Target, a bacterial TfoX domain-containing protein (possibly a single domain of it): MKTDLSLQPNIGKDTEAKLLEVGILNYAELQTVGTEQAFLRLQTLDPGACIHLLYGLEGAIEGIQSTKLSAEKKQQLREFHRMANK

Starting design, a 91-residue minibinder: QSPADAFVNSLLPDDRFPKLKRRLLKFMRQQYRNMRKYARESPAEAAGALRFYLLVKEEAKDMVAHAKKRRAERKAAKASGKGPGKKEDDK

Here is the predicted structure of the unmutated complex.
Amino acid sequence: MKTDLSLQPNIGKDTEAKLLEVGILNYAELQTVGTEQAFLRLQTLDPGACIHLLYGLEGAIEGIQSTKLSAEKKQQLREFHRMANK
Amino acid sequence: QSPADAFVNSLLPDDRFPKLKRRLLKFMRQQYRNMRKYARESPAEAAGALRFYLLVKEEAKDMVAHAKKRRAERKAAKASGKGPGKKEDDK
Repeated sequence: MKTDLSLQPNIGKDTEAKLLEVGILNYAELQTVGTEQAFLRLQTLDPGACIHLLYGLEGAIEGIQSTKLSAEKKQQLREFHRMANK
Repeated sequence: QSPADAFVNSLLPDDRFPKLKRRLLKFMRQQYRNMRKYARESPAEAAGALRFYLLVKEEAKDMVAHAKKRRAERKAAKASGKGPGKKEDDK
């Protein structure tokens, strides 16, 4: 199977396999679905999905390492994660 | 049946996607519990919790739509003799 997902920053083979399983088949689709919706789909496979997955997905969509995300973006993702996990 | 169960059963009323249905039941039950927990904390949290739960329901609809699209594509490809030839699973 051919996909460019694990060629992106922050996305390894394990996350690639999970993205494929939930119907996100390539990088263009990941960008269209967006970070938050992709995370919710992945959470159906892994209820313990942590904040670092959100950072990884957003960084991949922006084309940067997750360590380069702005503090404002990280705070937005932390609030989303709080709502998703109680 | 709970509201989460009723919602998932309305999306997937038959057995064509058994793995997806099981995953969504587990997921939506948890998200419904989360929404109720936040709603008990204050009126301000209740509005946000409800809006978040509605977002989650929309995502579940999208997952089901994608699964149905993939099944239809596999069925069409098999009929033409060009597809992967395997039965659609419930991922």

The site was mostly helical. The binder's second and third helices lay across target residues Gln37 to Leu45, reaching the target's Phe80 to Lys86 on one side and its Glu21 and Gly23 on the other. Every structure and every effect on binding described here was computed, not measured. Each step edited the parent, meaning the best binder so far.

## Step 1: V56A

Val56, in binder helix 3, rested against target Leu40. With alanine there, predicted affinity was lower. Ala56 hardly reached the leucine, suggesting a loss of hydrophobic packing that new contacts elsewhere did not repay.

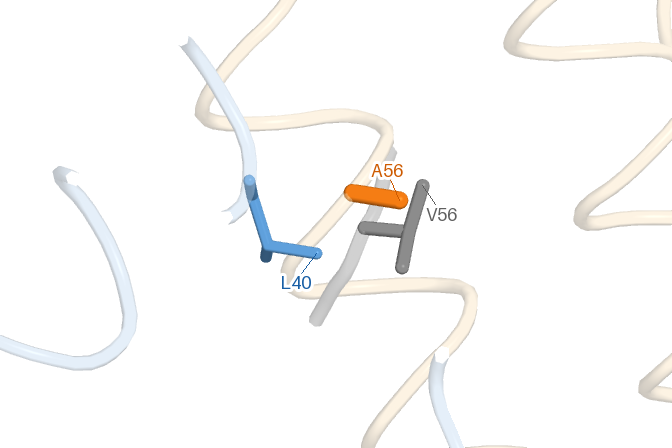
V56A beside target Leu40, with the old side chain gray, the new one orange and target residues blue. The close-ups each come from a single predicted structure, whose polar contacts are dashed; the description keeps to bonds found in a majority of the models.

## Step 2: N34T and K37L

In binder helix 2, Asn34 lay against target Lys86, which Lys37 only grazed. The pair of edits was predicted to be strongly deleterious. No reliable bound arrangement emerged, so neither edit could be singled out.

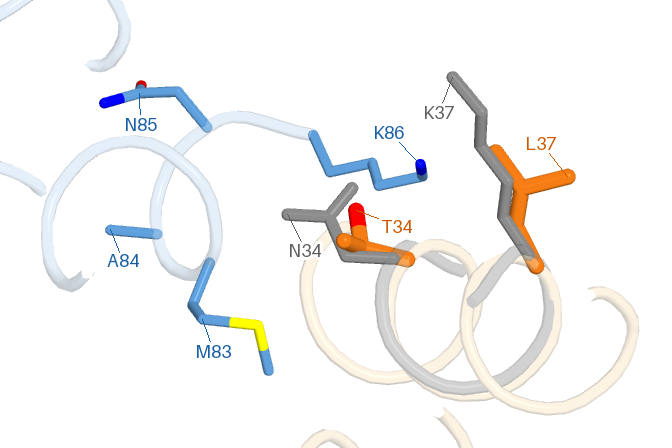
N34T and K37L near target Met83, Ala84, Asn85 and Lys86.

## Step 3: F27S and R70G

The binder's Phe27 (helix 2) covered target Gln43 and Thr44, while its Arg70 (helix 3) brushed target Leu25. Predicted affinity was far lower, and the binder could not be placed with confidence. Losing the broad aromatic surface was a plausible cause, though glycine can also destabilize a helix.

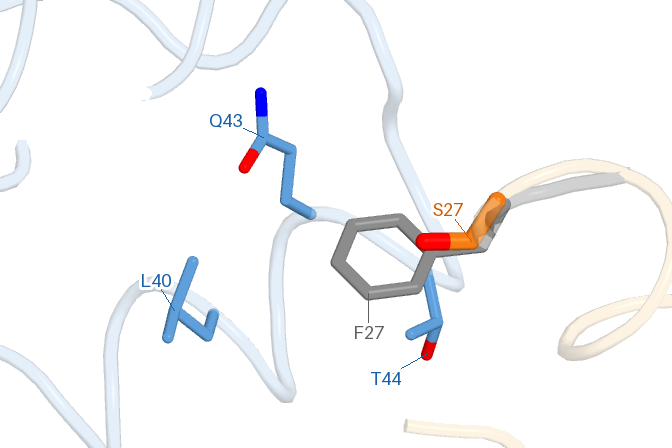
F27S overlaid on the parent's pose, with target Leu40, Gln43 and Thr44.

## Step 4: R23K

Arg23, in binder helix 2, leaned on target Leu45. Lysine was predicted to be highly deleterious, leaving the complex poorly defined. Since the charge was unchanged, arginine's longer reach or flat guanidinium group probably mattered.

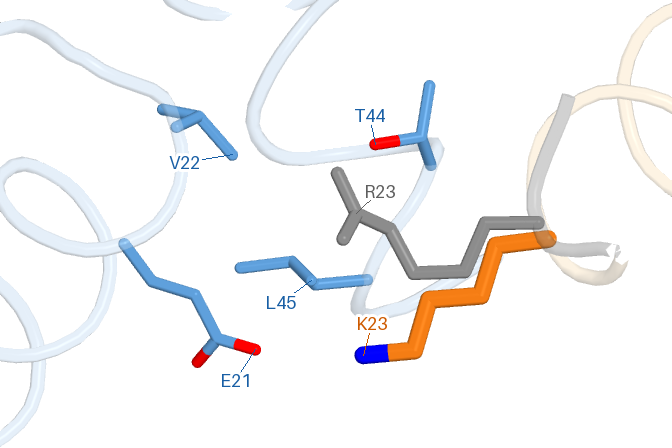
R23K overlaid on the parent's pose, with target Glu21, Val22, Thr44 and Leu45.

## Step 5: Y38Q and M63S

Tyr38, in binder helix 2, hydrogen-bonded to target Arg82 and lay against it, Met83 and Lys86. Met63, in helix 3, contacted target Arg41 and Thr44. The variant had much lower predicted affinity and no dependable pose. Two large side chains had become smaller and more polar, and either loss might have been responsible.

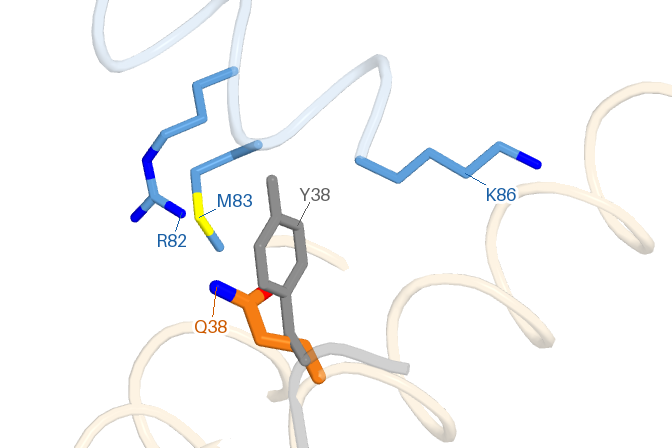
Y38Q overlaid on the parent's pose, with target Arg82, Met83 and Lys86.

## Step 6: Y38K and V56I

These edits replaced the binder's Tyr38, beside target Arg82, and its Val56, on target Leu40. Predicted affinity fell sharply, and the binding geometry became uncertain. The new lysine may have been repelled by target Arg82 and Lys86, or isoleucine may have crowded the interface.

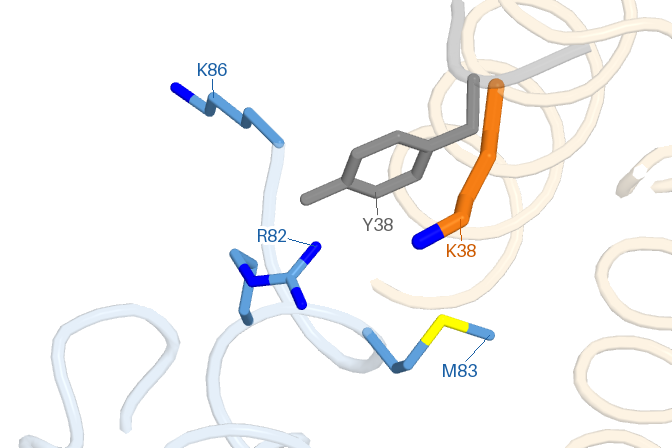
Y38K beside target Arg82, Met83 and Lys86.

## Step 7: N34Y, Y38A and D62A

The parent was still the starting design, with Asn34 on target Lys86, Tyr38 bonded to target Arg82, and Asp62 (helix 3) skimming target Gln37. Together the edits were predicted to be beneficial, and all three were carried forward.

Tyr34 spread over target Ala84, Asn85 and Lys86, whereas Ala38 and Ala62 made little or no contact. The binder's Arg23 gained a salt bridge to target Glu21, its Leu55 met target Leu40, and its Glu59 hydrogen-bonded to target Gln37, although its Glu45 lost a salt bridge to target Arg82. The new tyrosine may have compensated for the old one, but no edit was tested alone.

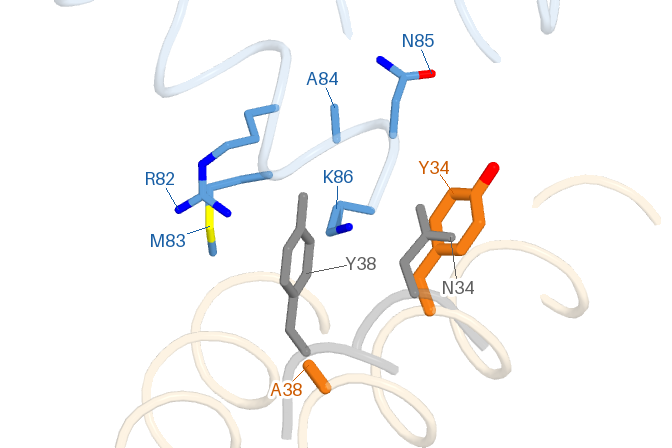
N34Y and Y38A along target residues Arg82 to Lys86.

## Step 8: F52V

Phe52, in binder helix 3, sat against a hydrophobic patch formed by target Phe80, Met83 and Ala84. Valine gave far lower predicted affinity and no trustworthy pose. In this parent, removing the ring may have left a gap that the surrounding residues could not close.

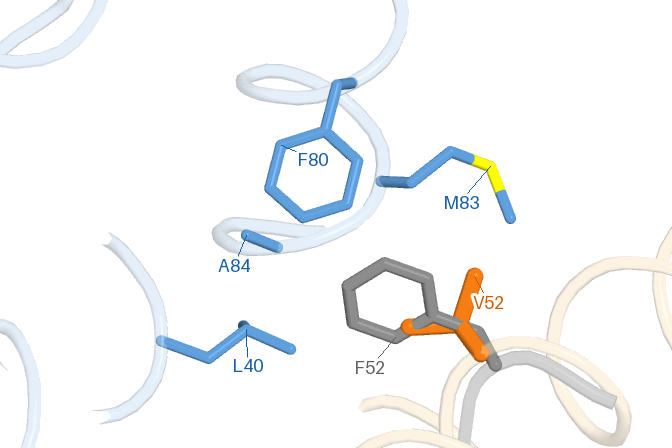
F52V overlaid on the parent's pose, with target Leu40, Phe80, Met83 and Ala84.

## Step 9: L55V

Leu55, also in binder helix 3, touched target Leu40. Shortening it was predicted to be strongly deleterious. Val55 scarcely reached target Gln37 and Leu40, and the binder's Glu59 lost its hydrogen bond to that glutamine. Valine's shorter reach and weaker preference for helices could both have contributed.

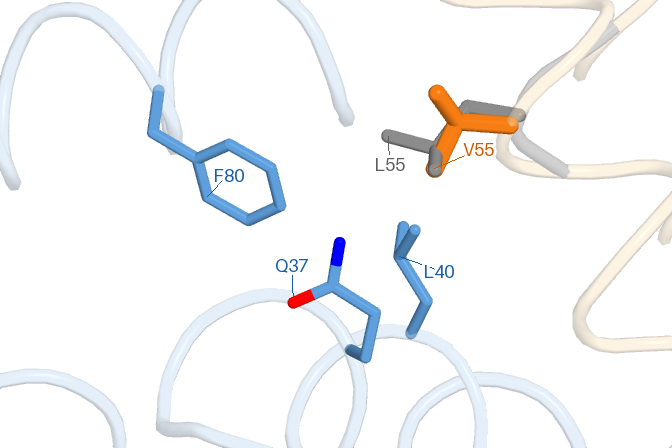
L55V beside target Gln37, Leu40 and Phe80.

## Step 10: R23K and H66R

The binder's Arg23 now engaged target Glu21 and Leu45, while its His66 (helix 3) lay on target loop residue Gly23. Predicted affinity was much lower, with no well-defined complex. R23K alone had done similar damage in step 4, so this revealed little about H66R.

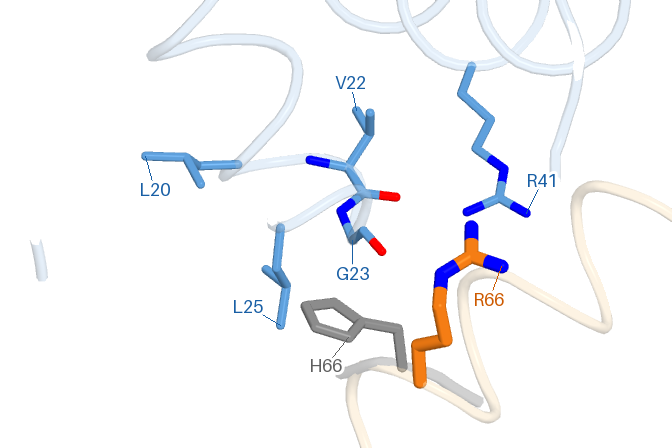
H66R overlaid on the parent's pose, with target Leu20, Val22 and Gly23.

## Step 11: M63I and K91D

The binder's Met63 nestled among target Val22, Arg41 and Thr44, while Lys91, at the end of its tail, had no lasting contact. Predicted affinity was higher, and this variant became the parent. Ile63 kept the same partners and Asp91 stayed free, so the contacts did not explain the gain.

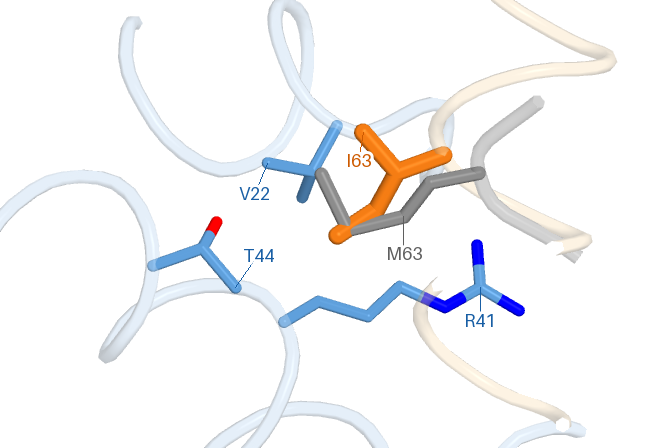
M63I among target Val22, Arg41 and Thr44.

## Step 12: L24A, F52N and V56Y

On the binder, Leu24 (helix 2) grazed target Thr44, Phe52 covered the patch around target Phe80, and Val56 met target Leu40. The combination was predicted to be severely deleterious and yielded no reliable pose. A polar asparagine on a hydrophobic patch, crowding by tyrosine and the loss of leucine were all possible causes.

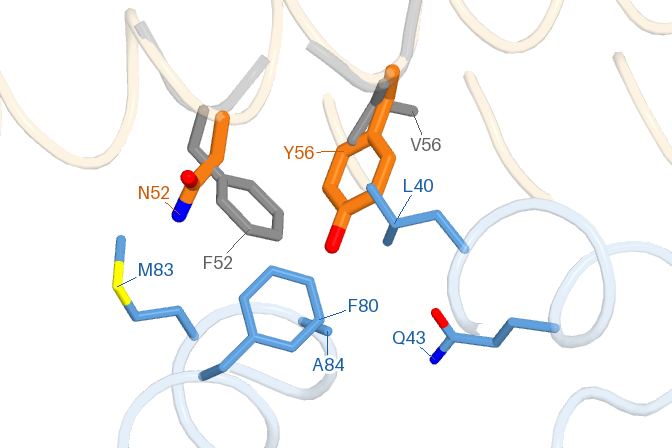
F52N and V56Y overlaid on the parent's pose, with target Leu40, Gln43, Phe80, Met83 and Ala84.

## Step 13: I63L and H66N

The binder's Ile63 contacted target Val22, Arg41 and Thr44. Its His66 lay against target Val22 and Gly23 and hydrogen-bonded to the backbone of target Leu20. Predicted affinity dropped steeply, and the binder's placement was uncertain. Asparagine may have been too short to replace the ring, or leucine's different branching may have fitted poorly.

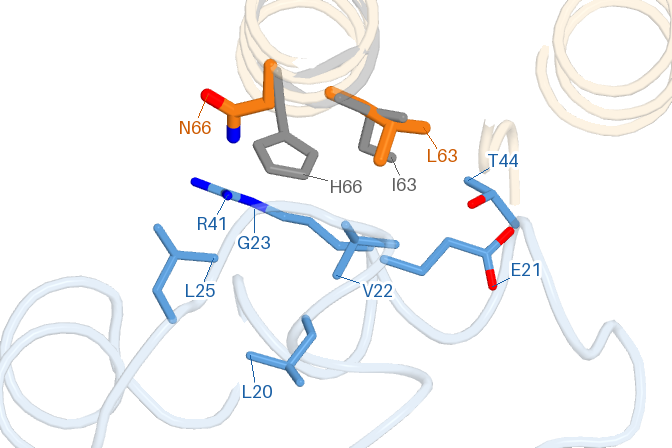
I63L and H66N overlaid on the parent's pose, with target Leu20, Val22, Gly23, Arg41 and Thr44.

## Step 14: K26R

Lys26, in binder helix 2, had no persistent partner on the target. Arginine was predicted to be beneficial and was kept. Arg26 hydrogen-bonded to the backbone of target Thr44 and rested against target Pro47. Its guanidinium group probably reached a carbonyl that lysine could not hold steadily.

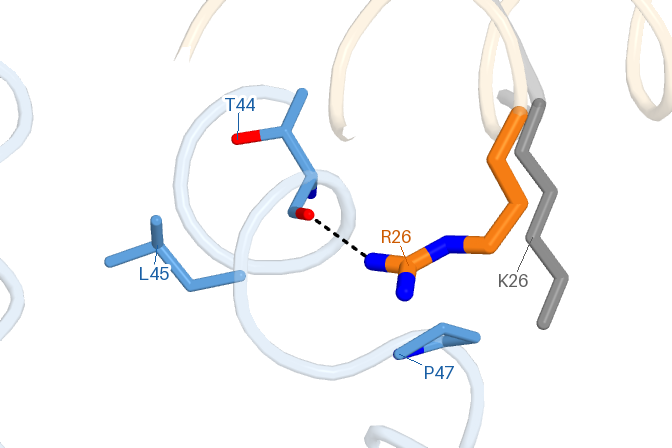
K26R beside target Thr44, Leu45 and Pro47.

## Step 15: F52V and V56A

The binder's Phe52 still covered target Phe80, Met83 and Ala84, and its Val56, one helical turn away, touched target Leu40. Predicted affinity was far higher, and both edits entered the parent, although each alone had been deleterious earlier.

Val52 retained target Phe80 and Ala84, while Ala56 only brushed target Leu40. The binder's Leu55 and Glu59 also came off that leucine, but its Phe27 now reached it. Elsewhere in helix 2, Leu24 settled on target Thr44 and Lys37 hydrogen-bonded to the backbone of target Lys86. Shrinking both side chains may have let the binder reseat with helix 2 closer. The parent had also changed since the single edits, so the intervening edits may have helped.

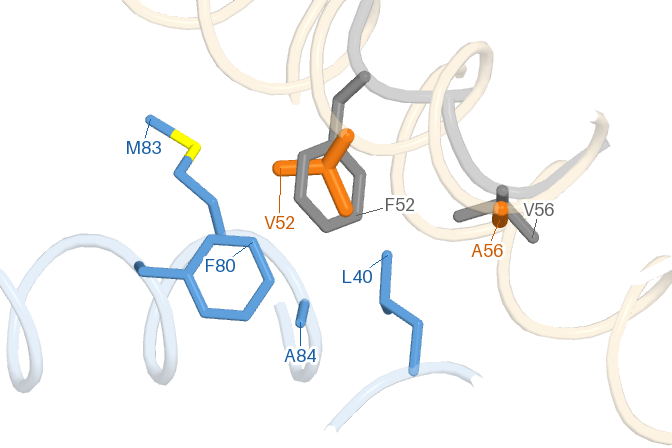
F52V and V56A facing target Leu40, Phe80, Met83 and Ala84.

## Step 16: I63K and H66F

The binder's Ile63 remained among target Val22, Arg41 and Thr44, with its His66 bonded to the backbone of target Leu20. These replacements were predicted to be strongly deleterious, and no convincing pose emerged. Lysine would have brought positive charge near target Arg41, and phenylalanine could not have made histidine's hydrogen bond. Either might explain the result.

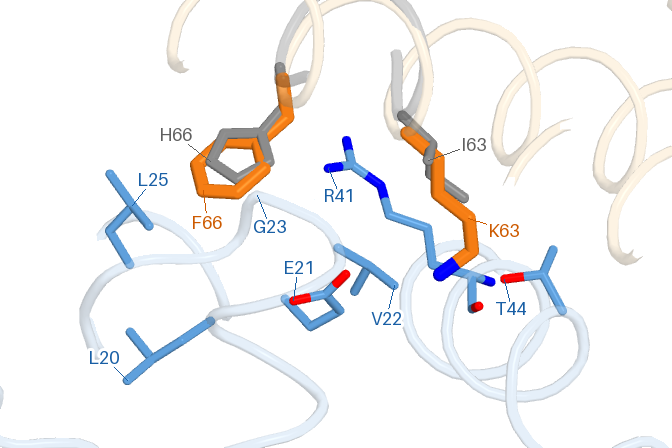
I63K and H66F overlaid on the parent's pose, with target Leu20, Val22, Gly23, Arg41 and Thr44.

## The final design and what the predictions favor

The best design came from step 15: QSPADAFVNSLLPDDRFPKLKRRLLRFMRQQYRYMRKAARESPAEAAGALRVYLLAKEEAKAIVAHAKKRRAERKAAKASGKGPGKKEDDD

It carried K26R, N34Y, Y38A, F52V, V56A, D62A, M63I and K91D. Its modelled interface was confident, and its predicted affinity was far higher than the starting design's.

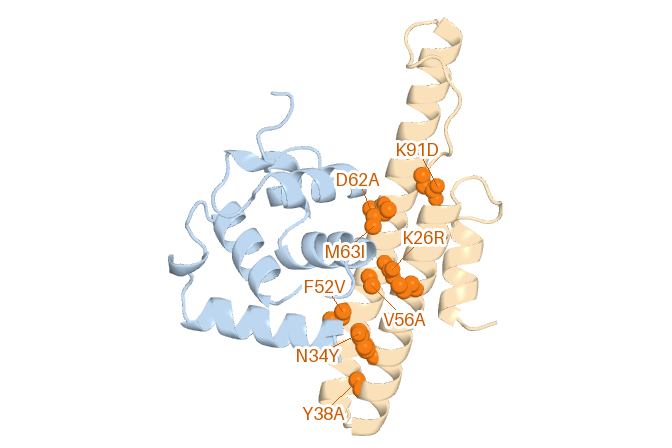
The final complex, with the target pale blue, the binder pale orange and side chains that differ from the start as orange spheres.

On binder helix 2, the predictions favor arginine over lysine at positions 23 and 26, beside target Leu45 and Thr44. They also favor aromatic surfaces, with Phe27 over target Leu40, Gln43 and Thr44 and Tyr34 along the target's C-terminal end, though neither was tested alone.

On helix 3, they favor small hydrophobic residues at 52 and 56 together, leucine at 55, a hydrophobic side chain such as isoleucine at 63, and a hydrogen-bonding histidine at 66. Complementary charges surrounded this packing in the final model, including binder Glu59 with target Arg41 and binder Glu45 with target Arg82 and Lys86.

The predictions argue against shortening binder Leu55 or shrinking only one of positions 52 and 56. More tentatively, because the edits came in groups, they disfavor polar residues at 27, 52 and 63 and added bulk at 56.